Side-chain changes in a minibinder against a STAS/SEC14 domain-containing protein

The target was a bacterial STAS/SEC14 domain-containing protein.

Target sequence: MMEVIEDLPDGVVGIASKGRITKADYDKIVIPTIEGALKTHDKISVLFHLEDIEGMELSAMWEDTAFGLKHWSDFKRLALVSDVEWVSGMTAFFGWMIPAEVKTFKEKDVAAAREWVCTGH

Starting binder: SRLFRRKLNDFLDKLDPVVETWEAGHHDEAVRMLKNVAREFGLAKHIPEAERIIKNAKDPDIGFHQALQYLTKHYIKILMAEDAAANQ

The predicted pose of the binder on its target:
């Protein structure tokens, strides 16, 4: 289940996830939210809060990678909040690939992640 | 460059049916399809490591995704080298 996080500054998008992340969630929530913000901003920052993740469909993982690469210069900061270890691999790939600043935070540090991703906004 | 973007997008689009095949439970077929895409895009020498990543992963879905990322990384390196040469 995915939801948009409210009360973020203009140019910052937040998405919260719980349970199993599906391609449908990505298509219905992530892509429209990010592309919507990019209609009015050249670059955006994104906060992904991945709470109690029970897994992620391969098609969702791949779409995240492919979508991020298709928009590779459109991001300023990407914060991933999760205690799940495999999220670090996704962070390392994007940190290498795109000019955005990419950081992973533990669940206990969600407030710091929110502050960091909003810096400069 | 527009050519860099077009070639990268072509590669990513070619992997969509590979992922769909894996999600349908047809893992051996998806691996064969992945290797064919890799050969088509000049990544044949990276196939052994991609297969090793898939074989060694604890979670098969994560392993397959890591192999996709591995091959994508190397294709981007090829495209960066081509783009640098074209701008000389």
């Amino acid at each position: 289940m995915m939801e948009v996080i409210e009360d973020l500054p203009d140019g910052v998008v937040g998405i919260a996830s719980k349970g199993r992340i599906t391609k449908a969630d990505y298509d219905k929530i992530v892509i429209p939210t990010i592309e919507g913000a990019l209609k009015t901003h050249d670059k955006i920052s994104v906060l992904f809060h991945l709470e109690d993740i029970e897994g992620m469909e391969l098609s969702a993982m791949w779409e995240d990678t492919a979508f991020g690469l298709k928009h590779w210069s459109d991001f300023k900061r990407l914060a991933l909040v999760s205690d799940v270890e495999w999220v670090s691999g996704m962070t390392a790939f994007f940190g290498w690939m795109i000019p955005a600043e990419v950081k992973t935070f533990k669940e206990k540090d969600v407030a710091a992640a929110r502050e960091w991703v909003c810096t400069g906004h | 460059s527009r050519l860099f973007r077009r070639k990268l997008n072509d590669f990513l689009d070619k992997l969509d049916p590979v992922v769909e095949t894996w999600e349908a439970g047809h893992h051996d077929e998806a691996v064969r399809m992945l290797k064919n895409v890799a050969r088509e895009f000049g990544l044949a020498k990276h196939i052994p490591e991609a297969e090793r990543i898939i074989k060694n992963a604890k979670d098969p879905d994560i392993g397959f995704h890591q192999a996709l990322q591995y091959l994508t990384k190397h294709y981007i390196k090829i495209l960066m080298a081509e783009d640098a040469a074209a701008n000389q």

All structures and binding outcomes described here were computed, and none was measured in an assay.

Trial 1. Given Leu68→Phe in helix 4, the binder was predicted to bind much worse than the starting design. Leu68 had packed against target Trp62, whereas the variant could not be placed reliably on the target. The larger, rigid ring may not have fitted there.

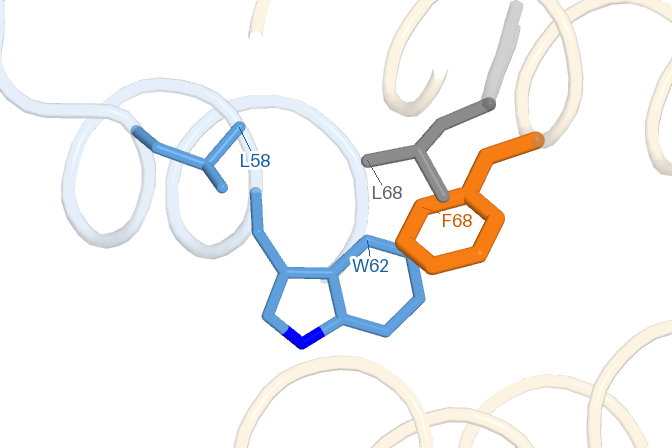
Leu68→Phe beside target Leu58 and Trp62, with the old side chain gray, the new one orange and target residues blue. Dashes in these pictures mark polar contacts in a single prediction; the text goes by what most predictions agree on, which may be fewer bonds.

Trial 2. In the Asp61→Trp variant (helix 4), predicted recognition of the target was far poorer. Asp61 had only grazed the target. The tryptophan lay against target Met56, Leu58, Met61 and Trp86 and hydrogen-bonded to the Met56 backbone. However, binder His65 lost its packing with target Trp62 and its hydrogen bonds to target Met61 and Thr65, which probably outweighed the gains.

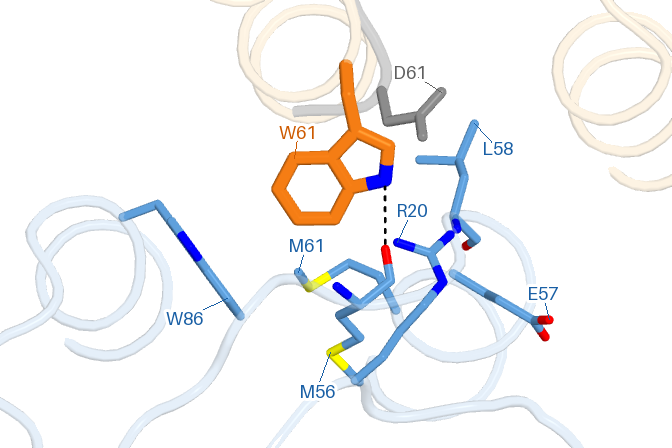
Asp61→Trp with target Met56, Leu58, Met61 and Trp86.

Trial 3. Glu23→Ile in helix 1 made predicted binding weaker. Isoleucine removed a negative charge near target Glu57 and still packed on target Leu58 and Ser59, but it could not reproduce the glutamate's hydrogen bonds to their backbone. Those bonds appeared to be worth more than relief from the repulsion.

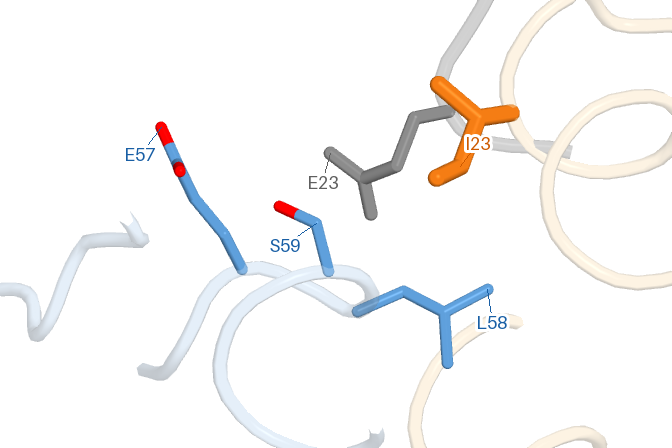
Glu23→Ile with target Glu57, Leu58 and Ser59.

Trial 4. Following Leu12→Phe and Leu15→Met in helix 1, the binder was expected to bind about as tightly as before. Phe12 added target Thr65 to the leucine's partners, Trp62, Ala66 and Leu69, while Met15 stayed on Trp62. Binder His65 lost its hydrogen bonds, so gains and losses may have cancelled. Neither change was kept.

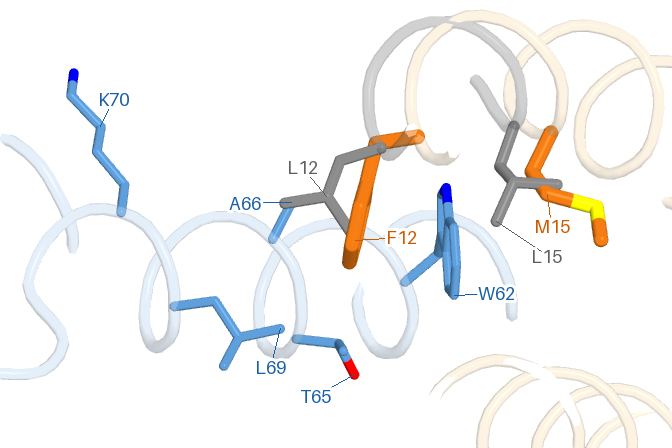
Leu12→Phe and Leu15→Met with target Trp62, Thr65, Ala66 and Leu69.

Trial 5. With Leu12→Met alone, the modelled binder bound more strongly, and this became the working design. Methionine touched the same target residues as leucine: Trp62, Ala66 and Leu69. The contacts therefore did not explain the gain, although a flexible, unbranched chain may have fitted this nonpolar surface more closely.

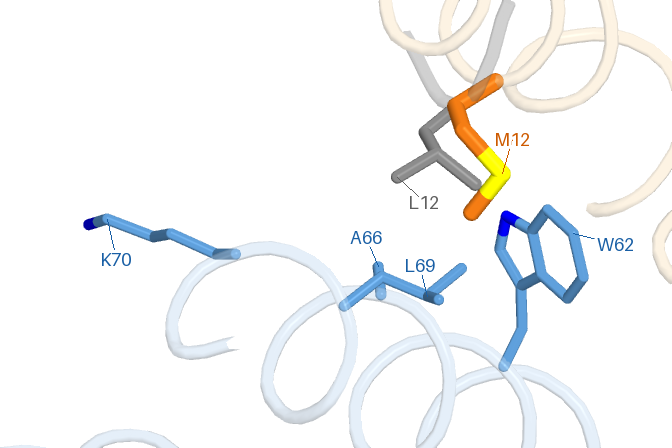
Leu12→Met with target Trp62, Ala66 and Leu69.

Trial 6. Given Asp16→Asn in helix 1, the binder was predicted to bind much as the working design did. Both side chains hydrogen-bonded to target Trp62, suggesting that this interaction did not require a charge. Asp16 was retained.

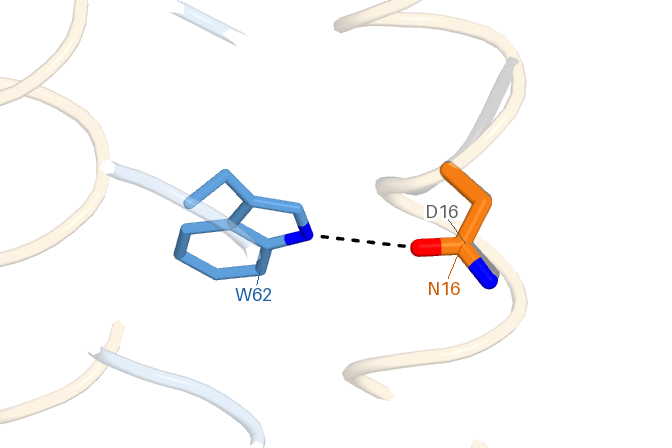
Asp16→Asn with target Trp62.

Trial 7. In the Leu68→Ser variant, computed recognition was far poorer than in the working design. Serine still touched target Trp62, but binder His65 lost its hydrogen bond to target Thr65. A small polar residue probably covered the indole ring less well than leucine. Together with trial 1, this suggested a narrow size preference.

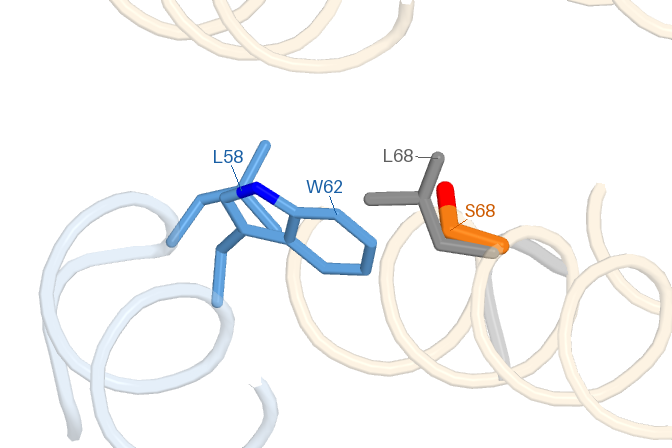
Leu68→Ser with target Leu58 and Trp62.

Trial 8. Ile62→Glu and His65→Thr, both in helix 4, made predicted binding much weaker. Ile62 had rested on target Trp86, and His65 had packed against target Leu58, Met61 and Trp62 while hydrogen-bonding to the Met61 backbone and to Thr65. The variant gave no dependable bound structure. Either the charge beside an aromatic ring or the loss of histidine could have been responsible.

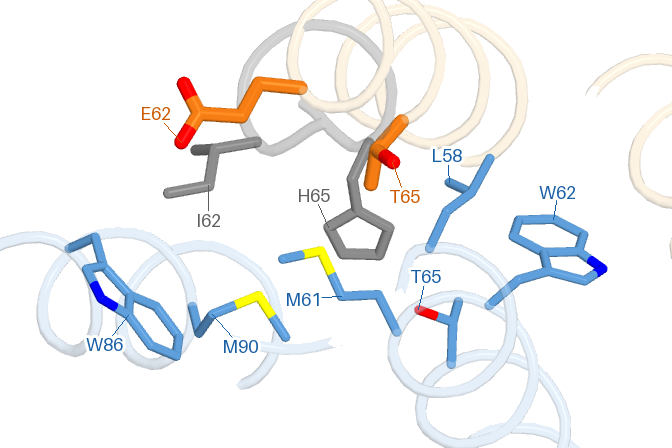
Ile62→Glu and His65→Thr with target Leu58, Met61, Trp62, Thr65 and Trp86.

Trial 9. Following Lys73→Trp in helix 4, the binder was expected to bind far less tightly. Lysine had lain against target Trp96, and tryptophan kept that contact while adding Met97. The contacts gave no reason for the decline, though lysine's slender chain and positive tip may have suited the target's indole ring better.

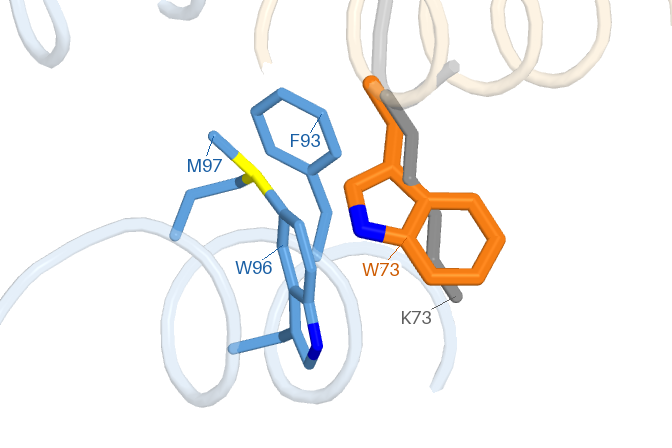
Lys73→Trp with target Phe93, Trp96 and Met97.

Trial 10. With Arg5→Met in helix 1, the modelled binder bound more weakly. Arginine had donated a hydrogen bond to the backbone of target Leu69, which methionine merely brushed. A polar interaction was apparently lost without enough packing to replace it.

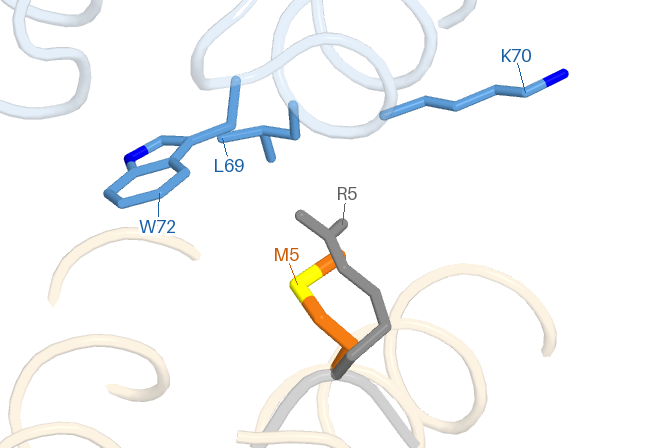
Arg5→Met with target Leu69, Lys70 and Trp72.

Trial 11. Given Asn9→Phe in helix 1, the binder was predicted to bind better, and the change entered the working design. Asn9 had made no persistent contact, whereas the ring packed against target Leu69 and Lys70, probably covering unused nonpolar surface. Binder Met12 also reached target Thr65, and the Arg5 hydrogen bond shifted to the backbone of target Lys70.

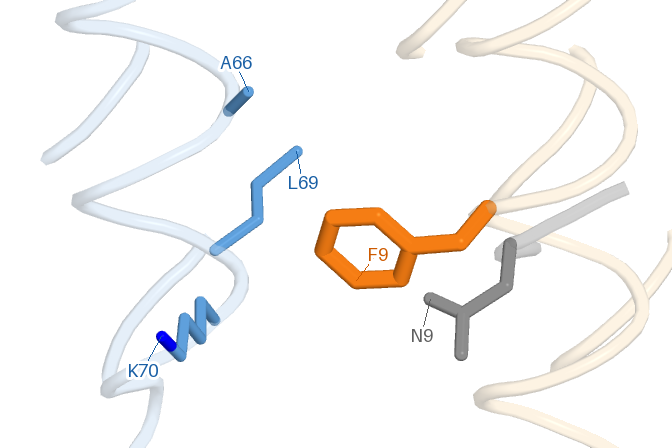
Asn9→Phe with target Ala66, Leu69 and Lys70.

Trial 12. In the variant combining Phe4→Leu (helix 1) and Leu68→His, predicted recognition was far poorer. Leu4 lost the phenylalanine's contact with target Trp72. His68 touched target Trp62 and Thr65, but binder His65 no longer packed on Trp62. The result agreed with a preference for leucine at position 68, although the two effects could not be separated.

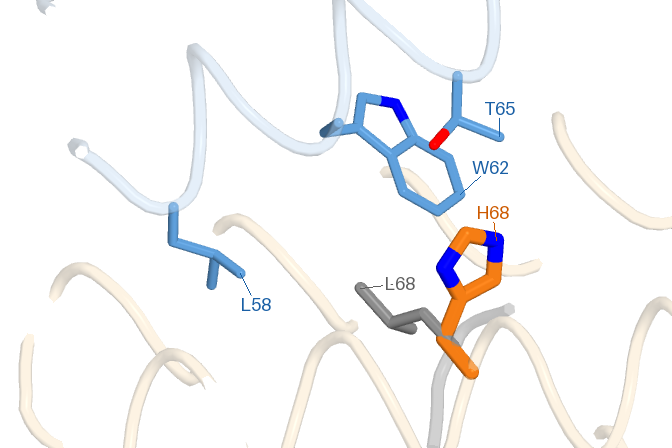
Leu68→His with target Leu58, Trp62 and Thr65.

Trial 13. Lys73→Arg made computed binding weaker. In the working design, lysine touched target Phe93 and Trp96, while arginine touched only Trp96. Because both residues are positive, charge alone seemed insufficient, and side-chain shape probably mattered too.

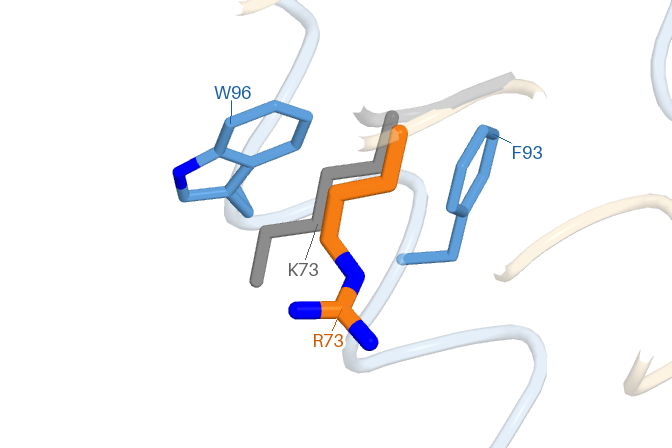
Lys73→Arg with target Phe93 and Trp96.

Trial 14. Following Phe4→Tyr and Met12→Ala, the binder was expected to bind far less tightly. Tyr4 lost contact with target Trp72. Met12 had spanned target Trp62, Thr65, Ala66 and Leu69, but alanine scarcely reached Trp62, and binder Phe9 and Ile76 both lost contact with target Leu69. A gap at position 12 was a plausible cause, though Tyr4 may have contributed.

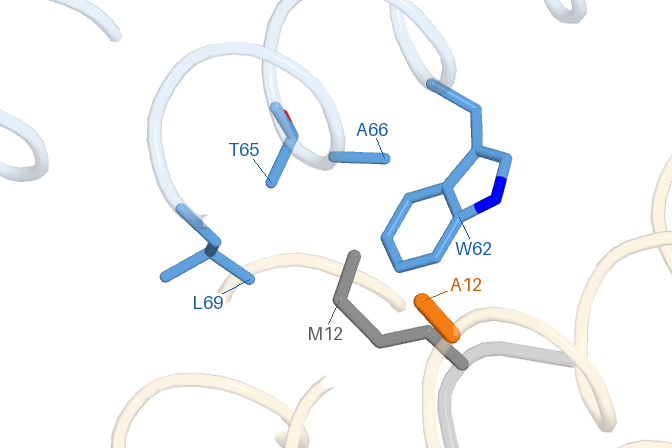
Met12→Ala with target Trp62, Thr65, Ala66 and Leu69.

Trial 15. With Arg5→Met and Gln69→Leu (helix 4), the modelled binder bound more strongly, and both changes joined the working design. Met5 exchanged the hydrogen bond to target Lys70 for packing on target Trp72. Binder Leu69 gave up the glutamine's hydrogen bond to target Thr65 but packed against Thr65, Met90 and Phe93, a largely nonpolar patch. Arg5→Met alone had been unfavorable, which pointed toward the leucine. However, that test preceded Phe9, so the credit remained uncertain.

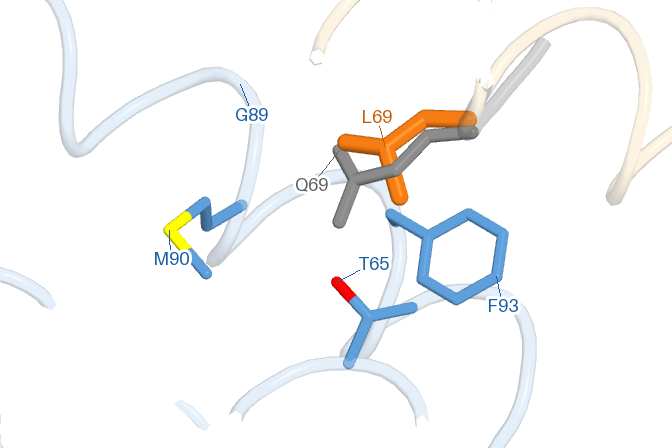
Gln69→Leu with target Thr65, Met90 and Phe93.

Trial 16. Given Leu8→Lys (helix 1) and Glu23→Gln, the binder was predicted to bind much worse. Like the leucine, Lys8 made only glancing contact, but neighboring Phe9 lost its packing on target Ala66 and Leu69. Gln23 removed the repulsion with target Glu57 and kept the backbone hydrogen bonds to Leu58 and Ser59, yet lost packing on both and a further hydrogen bond to Ser59. Either change could have caused the decline.

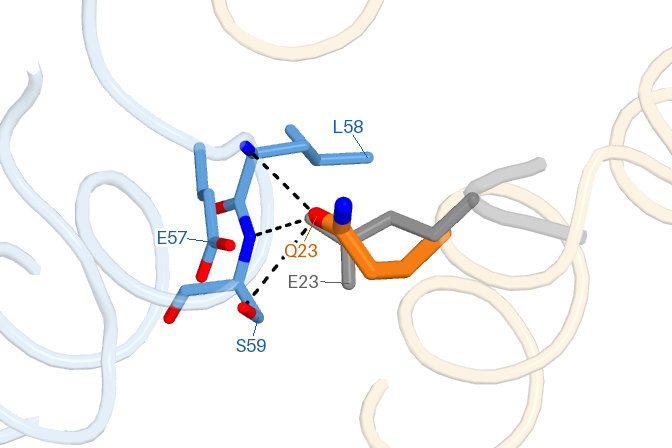
Glu23→Gln with target Glu57, Leu58 and Ser59.

Trial 17. In the Lys73→Leu variant, predicted recognition was far poorer. Leucine still touched target Trp96, but binder Lys77 lost that contact, and Glu23 lost its hydrogen bond to the backbone of target Ser59. With aromatic, basic and aliphatic replacements all unfavorable, the position seemed to need lysine's particular combination of shape and charge.

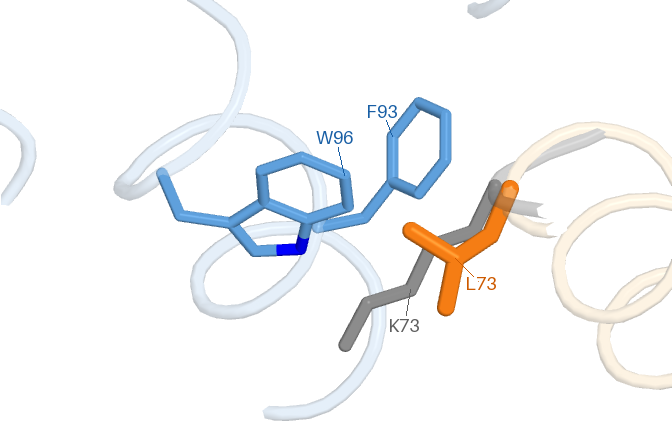
Lys73→Leu with target Phe93 and Trp96.

Trial 18. Met5→Trp made little difference to predicted binding. Tryptophan kept the contact with target Trp72 and added target Leu69 and Met97, while binder Glu23 lost its hydrogen bond to the backbone of target Ser59. The extra bulk brought no evident net benefit, and Met5 was retained.

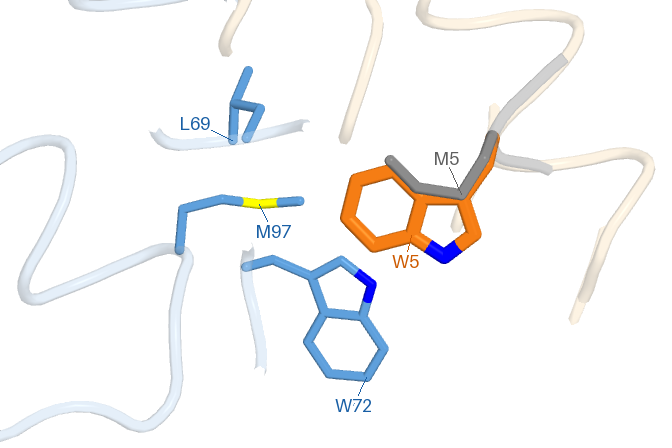
Met5→Trp with target Leu69, Trp72 and Met97.

The best design was that of trial 15, which carried Arg5→Met, Asn9→Phe, Leu12→Met and Gln69→Leu. It was predicted to bind far better than the starting design, and its interface was modelled with confidence.

Final binder: SRLFMRKLFDFMDKLDPVVETWEAGHHDEAVRMLKNVAREFGLAKHIPEAERIIKNAKDPDIGFHQALLYLTKHYIKILMAEDAAANQ

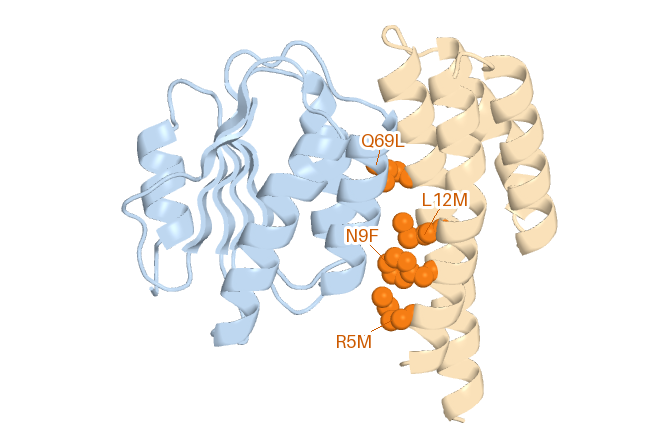
The final complex, with the target pale blue, the binder pale orange and side chains that differ from the start as orange spheres.

Overall, the predictions favored close nonpolar packing by binder helices 1 and 4 against a largely helical target surface. Target Trp62 was central, contacted by binder Met12, Leu15, Val19, His65 and Leu68 and hydrogen-bonded by Asp16, for which asparagine served about equally. Flexible methionine was preferred at position 12, and medium-sized leucine at 68. An aromatic ring at position 9 suited target Ala66, Leu69 and Lys70. Nonpolar residues at 5 and 69, favored as a pair, covered target Trp72 and the Met90/Phe93 patch, respectively.

The predictions also favored retaining Glu23 for its hydrogen bonds to target Leu58 and Ser59, despite nearby Glu57, and Lys73 against target Trp96. Phe4, Ile62 and His65 appeared worth keeping, although each was changed only in a pair. They argued against large rings at positions 61, 68 and 73, a small polar residue at 68 and, less certainly, alanine at 12. Added contacts did not improve predicted binding when they came at the cost of the His65 hydrogen bonds.